Substitutions in a nanobody against excinuclease ABC subunit A

The target is bacterial excinuclease ABC subunit A, or possibly just one domain of it.

Target sequence: MTLLTYVVTIPMIESFKCADTEALHEGKRIARFVNIERVALRKLRQLEIAVRLEDLRIPPQNRLELLKGRRRGQYSIRINDQWRLCFVWKDGAAFDIEIVDYHS

Starting nanobody sequence: QVQLVESGGGLVQAGGSLRLSCAASGFTVSNSWIWWYRQAPGKEREWVAAIDDEGDSTWYADSVKGRFTISRDNAKNTVYLQMNSLKPEDTAVYYCNVQDFSGPGYVTAYWGQGTQVTVSA

A model of the two together, with the target as the first chain:
């Protein structure tokens, strides 16, 4: 009896905006990402496994944010103070995924 | 048959400890991230702790940090939440959520039924 176990199946990541981000996700070493590689891969995994946008608010250090201006319609989660993972969330999946340099 | 079952809850006095288990059958947790949530009567469900697929990264809500420890034993297909220094405000039903990425091109999310934890003053 599985009455009490709830199961949902959701497609994984649908697209990448950036060739370097896609290559990193495929396991390639990318020079400009070397210092963030482990954290970036973990955040990419989190995007793959999220079944609801709200899953990406955990942990709170992700600082999930709906972006404005030229990136209107995109969300981001934090990699560190400099780098963010930007994406469009639609139909239960992440699209147009890109690791972006957010120098202050 | 697919099951995800929380256990180990109960009644305990403030300052006490409990260890919750979240055991999977019919699927494996080794390619999964796992979250613990809790929900007290009349309150919204809140996140408690999380662990990645290798156990290398763990995260905790501020309210439990330093008191609770999440861990996993992939050989036993089980995830644990060790709860120490329990307080009455920890009283809730505790749920585990497994998000399994072992299937090709899909994520499968599992939720257990929950286990009651009651902490008396």
């Amino acid at each position: 009896m599985t009455l009490l176990t709830y199961v949902v199946t959701i497609p994984m990541i649908e697209s990448f905006k950036c060739a370097d981000t896609e290559a990193l996700h495929e396991g390639k070493r990318i020079a400009r990402f070397v210092n963030i590689e482990r954290v970036a891969l973990r955040k990419l995994r989190q995007l793959e496994i999220a079944v609801r946008l709200e899953d990406l608010r955990i942990p709170p250090q992700n600082r999930l944010e709906l972006l404005k201006g030229r990136r209107r319609g995109q969300y981001s989660i934090r990699i560190n103070d400099q780098w963010r993972l930007c994406f469009v969330w639609k139909d239960g999946a992440a699209f147009d995924i890109e690791i972006v340099d957010y120098h202050s | 048959q697919v099951q995800l079952v929380e256990s180990g809850g109960g009644l305990v006095q403030a300052g006490g400890s409990l260890r919750l288990s979240c055991a999977a059958s019919g699927f494996t947790v080794s390619n999964s991230w796992i979250w613990w949530y809790r929900q007290a009567p009349g309150k919204e469900r809140e996140w408690v702790a999380a662990i990645d697929d290798e156990g290398d990264s763990t995260w905790y809500a501020d309210s439990v940090k330093g008191r609770f420890t999440i861990s996993r034993d992939n050989a036993k297909n089980t995830v644990y939440l060790q709860m120490n220094s329990l307080k009455p405000e920890d009283t809730a039903v505790y749920y585990c959520n497994v998000q399994d990425f072992s299937g090709p091109g899909y994520v499968t999310a599992y939720w257990g039924q929950g286990t009651q934890v009651t902490v008396s003053a």

The site on the target includes a strand running from Tyr6 to Pro11, a helical surface bearing Arg38, Arg42, Arg45, Gln46 and Ile49, and loop residues such as Val51, Ile58 and Pro59. Numbering is sequential along each chain and follows no antibody scheme. Nothing here has been assayed: all structures and effects on binding are computed predictions. Each mutant is made from the best design so far, the incumbent, and compared with it. Substitutions are always in the binder.

The p.Trp35Phe mutant is compared with the starting design, and its predicted binding is better. In CDR1, both the old tryptophan and the new phenylalanine rest against the target's Ile58. The smaller ring may fit more comfortably, although the unchanged contact does not explain the gain. This mutant becomes the incumbent.

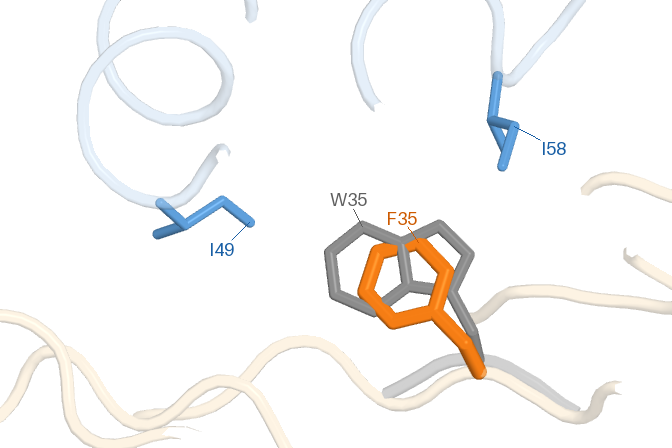
Binder p.Trp35Phe beside target Ile49 and Ile58, with the old side chain gray, the new one orange and target residues blue. Throughout, dashed lines are the polar contacts of just the one model drawn; the discussion ignores those that don't recur across predictions.

When you put p.Phe35Leu into the binder, predicted affinity falls sharply. Phenylalanine lies against the target's Ile58, whereas leucine yields no reliable model of the complex. Since both aromatic residues work here, a flat ring seems to matter beyond simple hydrophobicity. Phe35 stays.

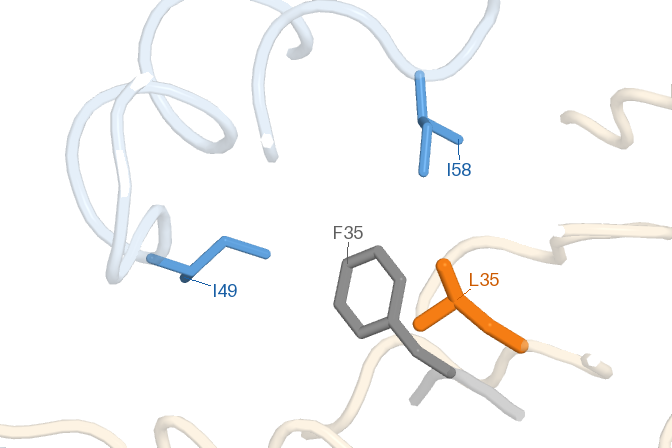
Binder p.Phe35Leu near target Ile49 and Ile58.

The p.Ala109Tyr form is predicted to grip the target far less tightly. Ala109, in CDR3, makes a backbone hydrogen bond with Val8 of the target strand. With tyrosine, the binder cannot be placed with confidence, perhaps because a rigid ring finds no room so close to paired backbones.

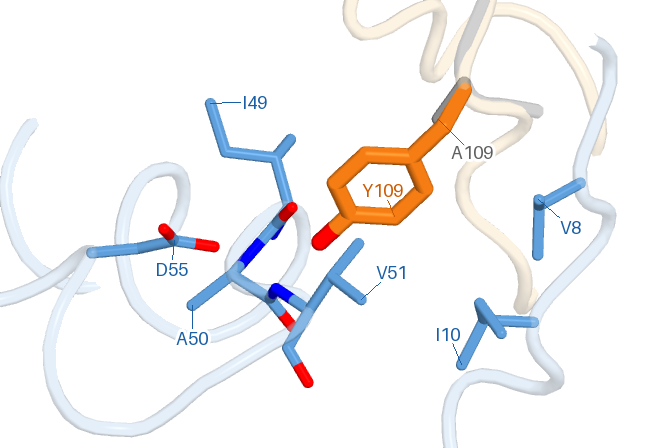
Binder p.Ala109Tyr, laid onto the earlier pose, among target Val8, Ile10, Ile49, Val51 and Asp55.

In modelled binding, the p.Ala109Trp mutant is severely impaired. An even larger ring replaces the alanine that pairs with target Val8, and again no trustworthy complex emerges. The position appears unsuited to bulky aromatics, and alanine is retained.

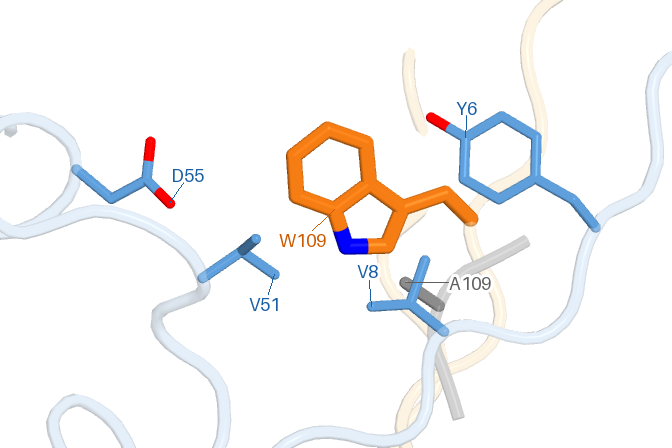
Binder p.Ala109Trp with target Tyr6, Val8, Val51 and Asp55.

Once p.Phe35Leu/p.Gly105Ser is introduced, the nanobody becomes a much weaker binder in the prediction. In the incumbent, Phe35 meets target Ile58, and Gly105 of CDR3 bonds backbone to backbone with target Met12. The mutant has no dependable pose. Leucine at 35 has that effect alone, so we learn little about the serine.

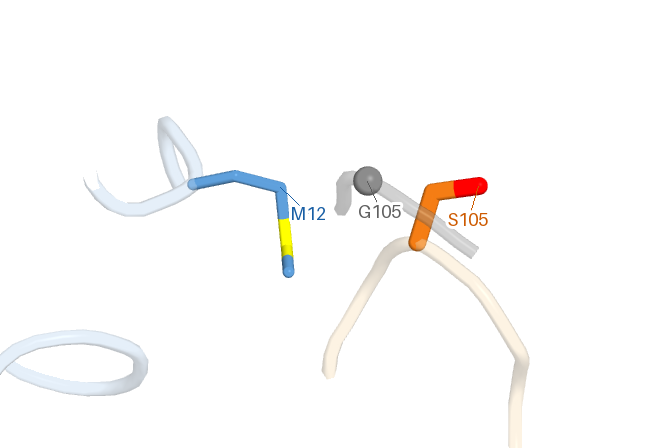
The binder's p.Gly105Ser substitution next to target Met12.

Predicted binding with p.Trp33Gln worsens greatly. Trp33, in CDR1, spreads across Arg42, Arg45, Gln46 and Ile49 of the target helix. An indole can cover both hydrophobic side chains and the long stems of arginines. Glutamine offers far less surface, which probably explains why the model finds no convincing way to dock it.

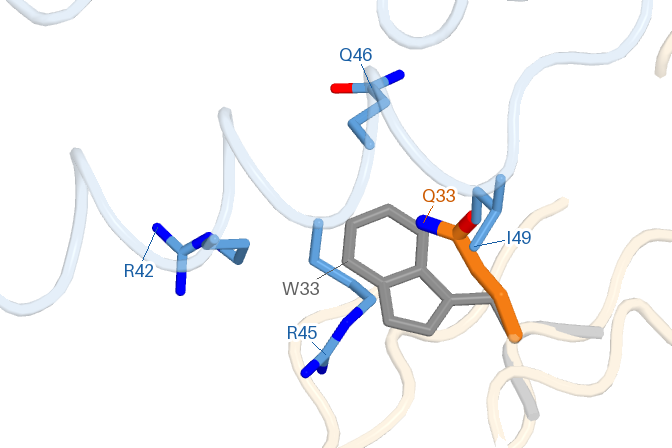
Binder p.Trp33Gln, laid onto the earlier pose, facing target Arg42, Arg45, Gln46 and Ile49.

Set against the incumbent, the p.Gly105Ser mutant has about equivalent predicted binding. Serine keeps the backbone hydrogen bond that glycine makes with target Met12, a bond that needs no particular side chain. This points to leucine as the cause of the double mutant's loss. With nothing gained, Gly105 stays.

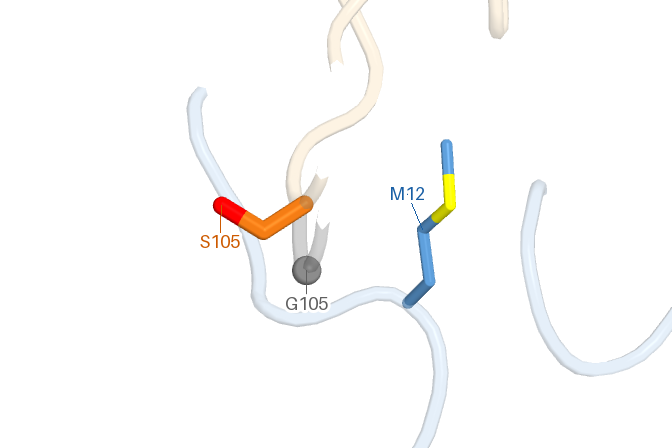
Binder p.Gly105Ser alongside target Met12.

Put p.Thr108Gln into the binder and predicted affinity roughly holds. Threonine at this CDR3 position only grazes the target's Val7, Val8 and Thr9, and glutamine does the same. Exchanging one lightly engaged polar side chain for another apparently matters little, and the incumbent stands.

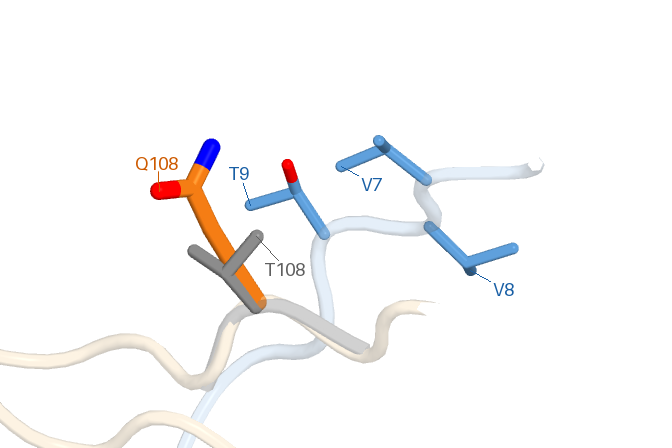
Binder p.Thr108Gln beside target Val7, Val8 and Thr9.

The p.Tyr110Trp form is expected to hold the target much less tightly. Tyr110, in CDR3, lies over the target's Thr5 and Val7, while tryptophan leaves the binding pose uncertain. Being aromatic is evidently not enough; the wider ring system may fit this surface poorly.

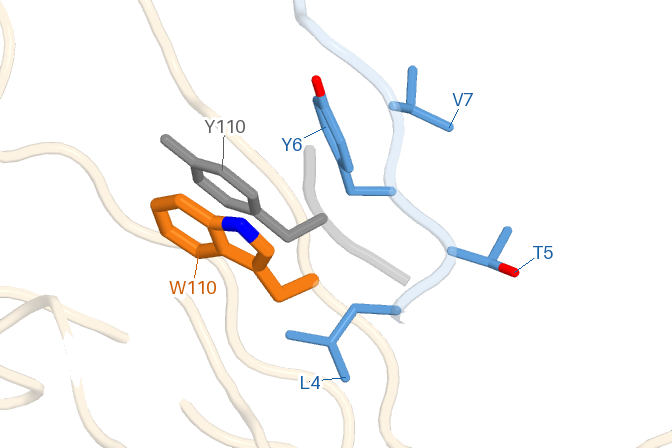
Binder p.Tyr110Trp with target Leu4, Thr5, Tyr6 and Val7.

As for binding, the p.Gln99Tyr mutant is predicted to be badly impaired. Gln99 of CDR3, which bonds to target Asp55 in the starting model, touches target Ile49 and hydrogen-bonds to its backbone in the incumbent. Tyrosine gives no credible complex. Its long, rigid side chain may be unable to place a donor in the same spot.

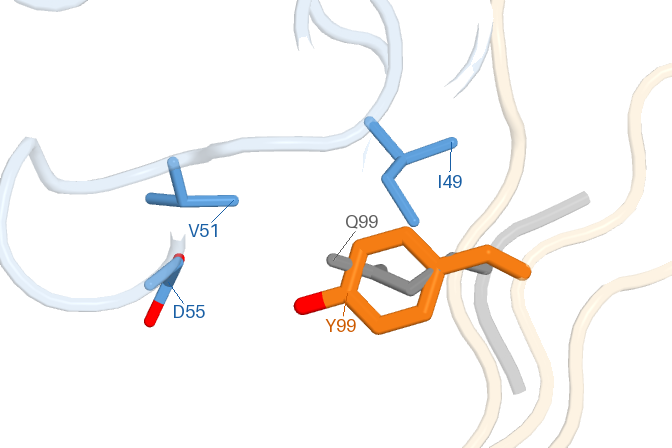
Binder p.Gln99Tyr near target Ile49, Val51 and Asp55.

With p.Ser57Arg introduced, the nanobody becomes a weaker predicted binder. Ser57, in CDR2, hydrogen-bonds to the target's Arg42. Arginine still touches that residue but loses the bond and brings positive charge close to positive charge. Both changes plausibly contribute, and serine is kept.

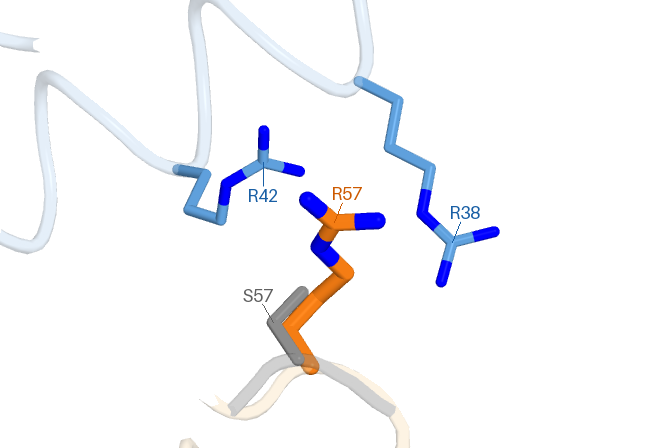
Binder p.Ser57Arg facing target Arg38 and Arg42.

Computed binding with p.Tyr110Asn worsens markedly. The tyrosine ring that covers target Thr5 and Val7 gives way to a short amide, and no reliable pose results. With tryptophan also unfavorable, the position seems to need something close to tyrosine's size and shape.

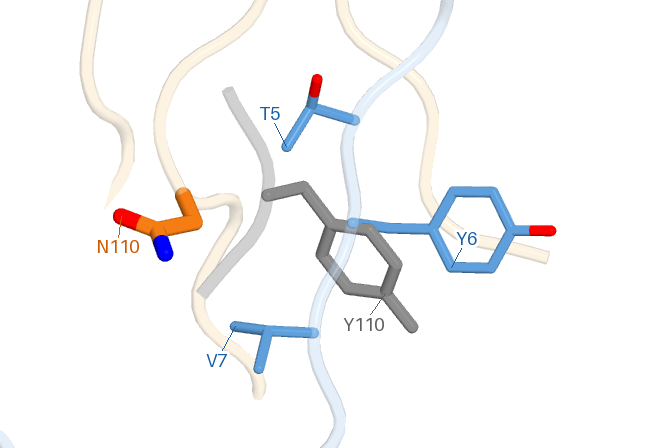
Binder p.Tyr110Asn beside target Thr5, Tyr6 and Val7.

The p.Gln99His/p.Tyr106Thr mutant is weighed against the incumbent, and its predicted binding is better. Histidine preserves the contact and backbone hydrogen bond with target Ile49 and also reaches Val51; its compact ring may fit where tyrosine's does not. In CDR3, Thr106 keeps the old tyrosine's contact with target Thr9 and adds Ile10. Nearby, binder Thr108 gains a hydrogen bond to Thr9, and binder Ala109 settles against Val51. Neither substitution is tested alone, so the credit cannot be divided. Both pass into the new incumbent.

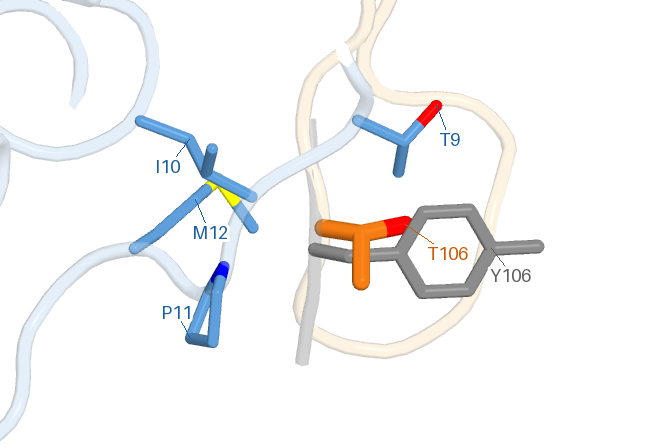
The binder's p.Tyr106Thr substitution along target Thr9, Ile10, Pro11 and Met12.

When you put p.Ala109Leu into this binder, predicted affinity rises. Alanine touches target Val51; leucine does so too and restores the backbone hydrogen bond with Val8, which the incumbent's model lacks. Binder Thr108 now lies against target Thr9 and framework Gln113 against target Leu4, although Thr106 loses touch with Ile10. A flexible aliphatic side chain probably fills space that the aromatics, tried in an earlier background, could not use. This mutant becomes the incumbent.

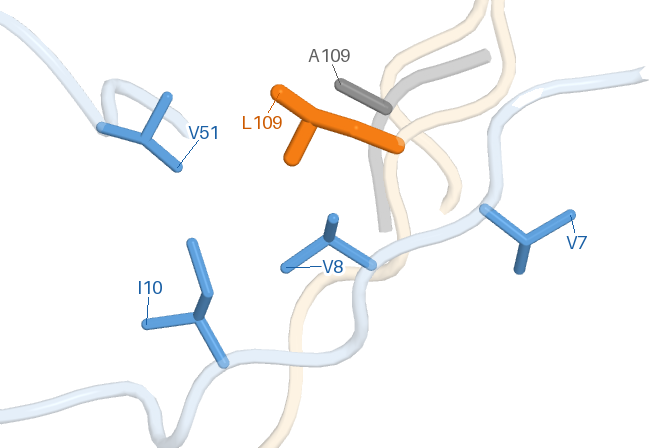
Binder p.Ala109Leu among target Val7, Val8, Ile10 and Val51.

The p.Ala50Ser/p.Val107Thr form has a much looser predicted grip. Position 50, in CDR2, only brushes target Ile58 with either residue. Val107, in CDR3, pairs with the backbone of target Ile10 and touches Ile49. Threonine still touches Ile49, but bonds to the backbone of target Glu48 and loses the Ile10 pairing, while binder Thr108 no longer packs against Thr9. The new hydroxyl may pull CDR3 out of line, though the serine cannot be cleared of a role.

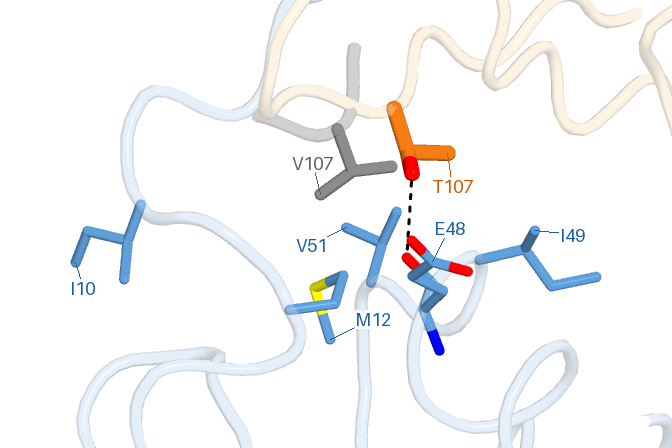
The binder's p.Val107Thr substitution with target Ile10, Met12, Glu48, Ile49 and Val51.

In predicted binding, the p.Val107Pro/p.Tyr110Trp mutant is heavily impaired. It alters both the valine that meets target Ile10 and Ile49 and the tyrosine over Thr5 and Val7, and it cannot be docked with confidence. Proline lacks the amide hydrogen used in strand pairing, but tryptophan at 110 is already damaging alone in an earlier incumbent, so proline's share is unknown.

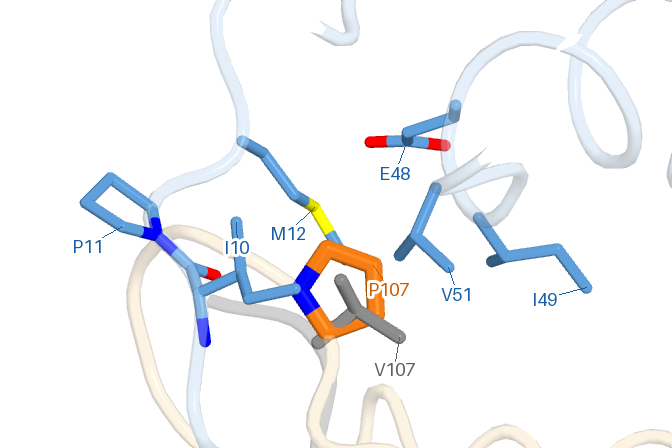
The binder's p.Val107Pro substitution, laid onto the earlier pose, near target Ile10, Met12, Glu48 and Ile49.

Once p.Phe101Leu/p.Leu109Ala is introduced, the modelled binder becomes far weaker. Phe101, in CDR3, touches the target's Arg45 and Ile49, whereas leucine reaches only Ile49. Alanine at 109 keeps the Val51 contact but loses the bond to Val8, and binder Thr108 loses its packing on Thr9. New contacts from binder Phe35 to Ile49 and binder Val107 to Val51 do not compensate. Undoing the favorable Leu109 presumably explains part of the loss, and removing the ring at 101 may add to it.

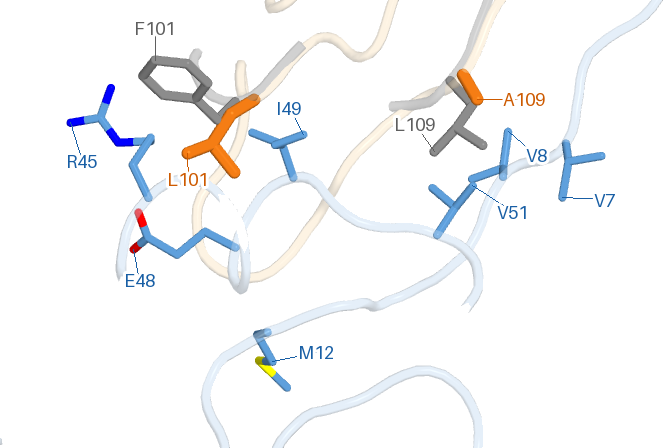
Binder p.Phe101Leu/p.Leu109Ala with target Val8, Arg45, Ile49 and Val51.

Predicted binding with p.Ser57Thr/p.Thr108Leu worsens considerably. Threonine at 57 touches target Arg42 without making serine's hydrogen bond. Leucine at 108 rests on target Val7, giving up threonine's bond and contact with Thr9, and binder Gly105 loses its backbone bond to Met12. The lost hydrogen bonds are a likely cause, but the two substitutions cannot be separated. The incumbent stands.

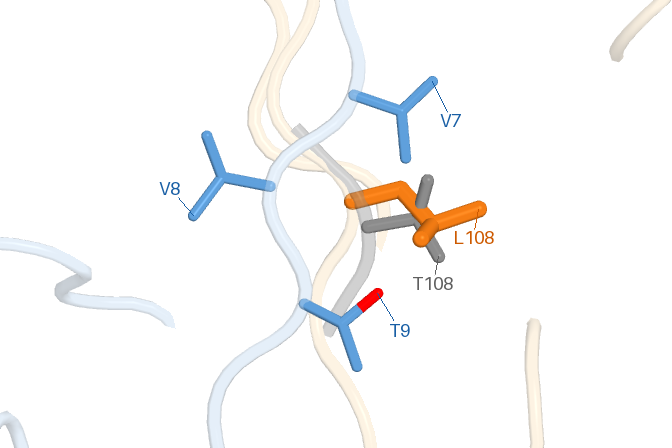
The binder's p.Thr108Leu substitution beside target Val7, Val8 and Thr9.

The best design overall is p.Trp35Phe/p.Gln99His/p.Tyr106Thr/p.Ala109Leu. Its predicted binding is far better than that of the starting nanobody, and its interface is modelled with confidence.

Final nanobody sequence: QVQLVESGGGLVQAGGSLRLSCAASGFTVSNSWIFWYRQAPGKEREWVAAIDDEGDSTWYADSVKGRFTISRDNAKNTVYLQMNSLKPEDTAVYYCNVHDFSGPGTVTLYWGQGTQVTVSA

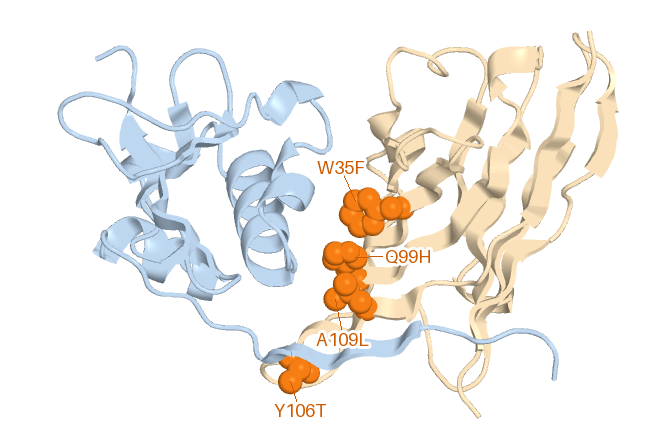
The whole final complex, with the target pale blue, the binder pale orange and side chains that differ from the start shown as orange spheres.

What this target wants, according to the predictions, is first a partner for its strand. Binder residues 105, 107, 109 and 111 bond through their backbones to target Met12, Ile10, Val8 and Tyr6. Along this stretch the models favor leucine at 109 against target Val51 and tyrosine at 110 over Thr5 and Val7. They also support keeping valine at 107 and threonine at 108, although the unfavorable changes there come only in double mutants. Position 105 accepts glycine or serine, and 108 accepts glutamine while it is only lightly engaged.

Over the target's helix and loop, the predictions favor aromatic side chains: binder Trp33 across Arg42, Arg45, Gln46 and Ile49, Phe35 against Ile58, and probably Phe101 against Arg45 and Ile49. Binder Tyr37, Trp47 and Trp59 add packing, but are untested. Position 99 appears to suit a moderately sized donor for the backbone of target Ile49, with histidine favored in combination with Thr106. Near the target's arginines, the best model has binder Ser57 hydrogen-bonding to Arg42 and binder Asp56 forming a salt bridge with Arg38.

The predictions argue against large aromatics at 109, tyrosine at 99, tryptophan or asparagine at 110, loss of the ring at 33 or 35, and positive charge at 57. Substitutions that disturb backbone pairing with the target strand are also best avoided.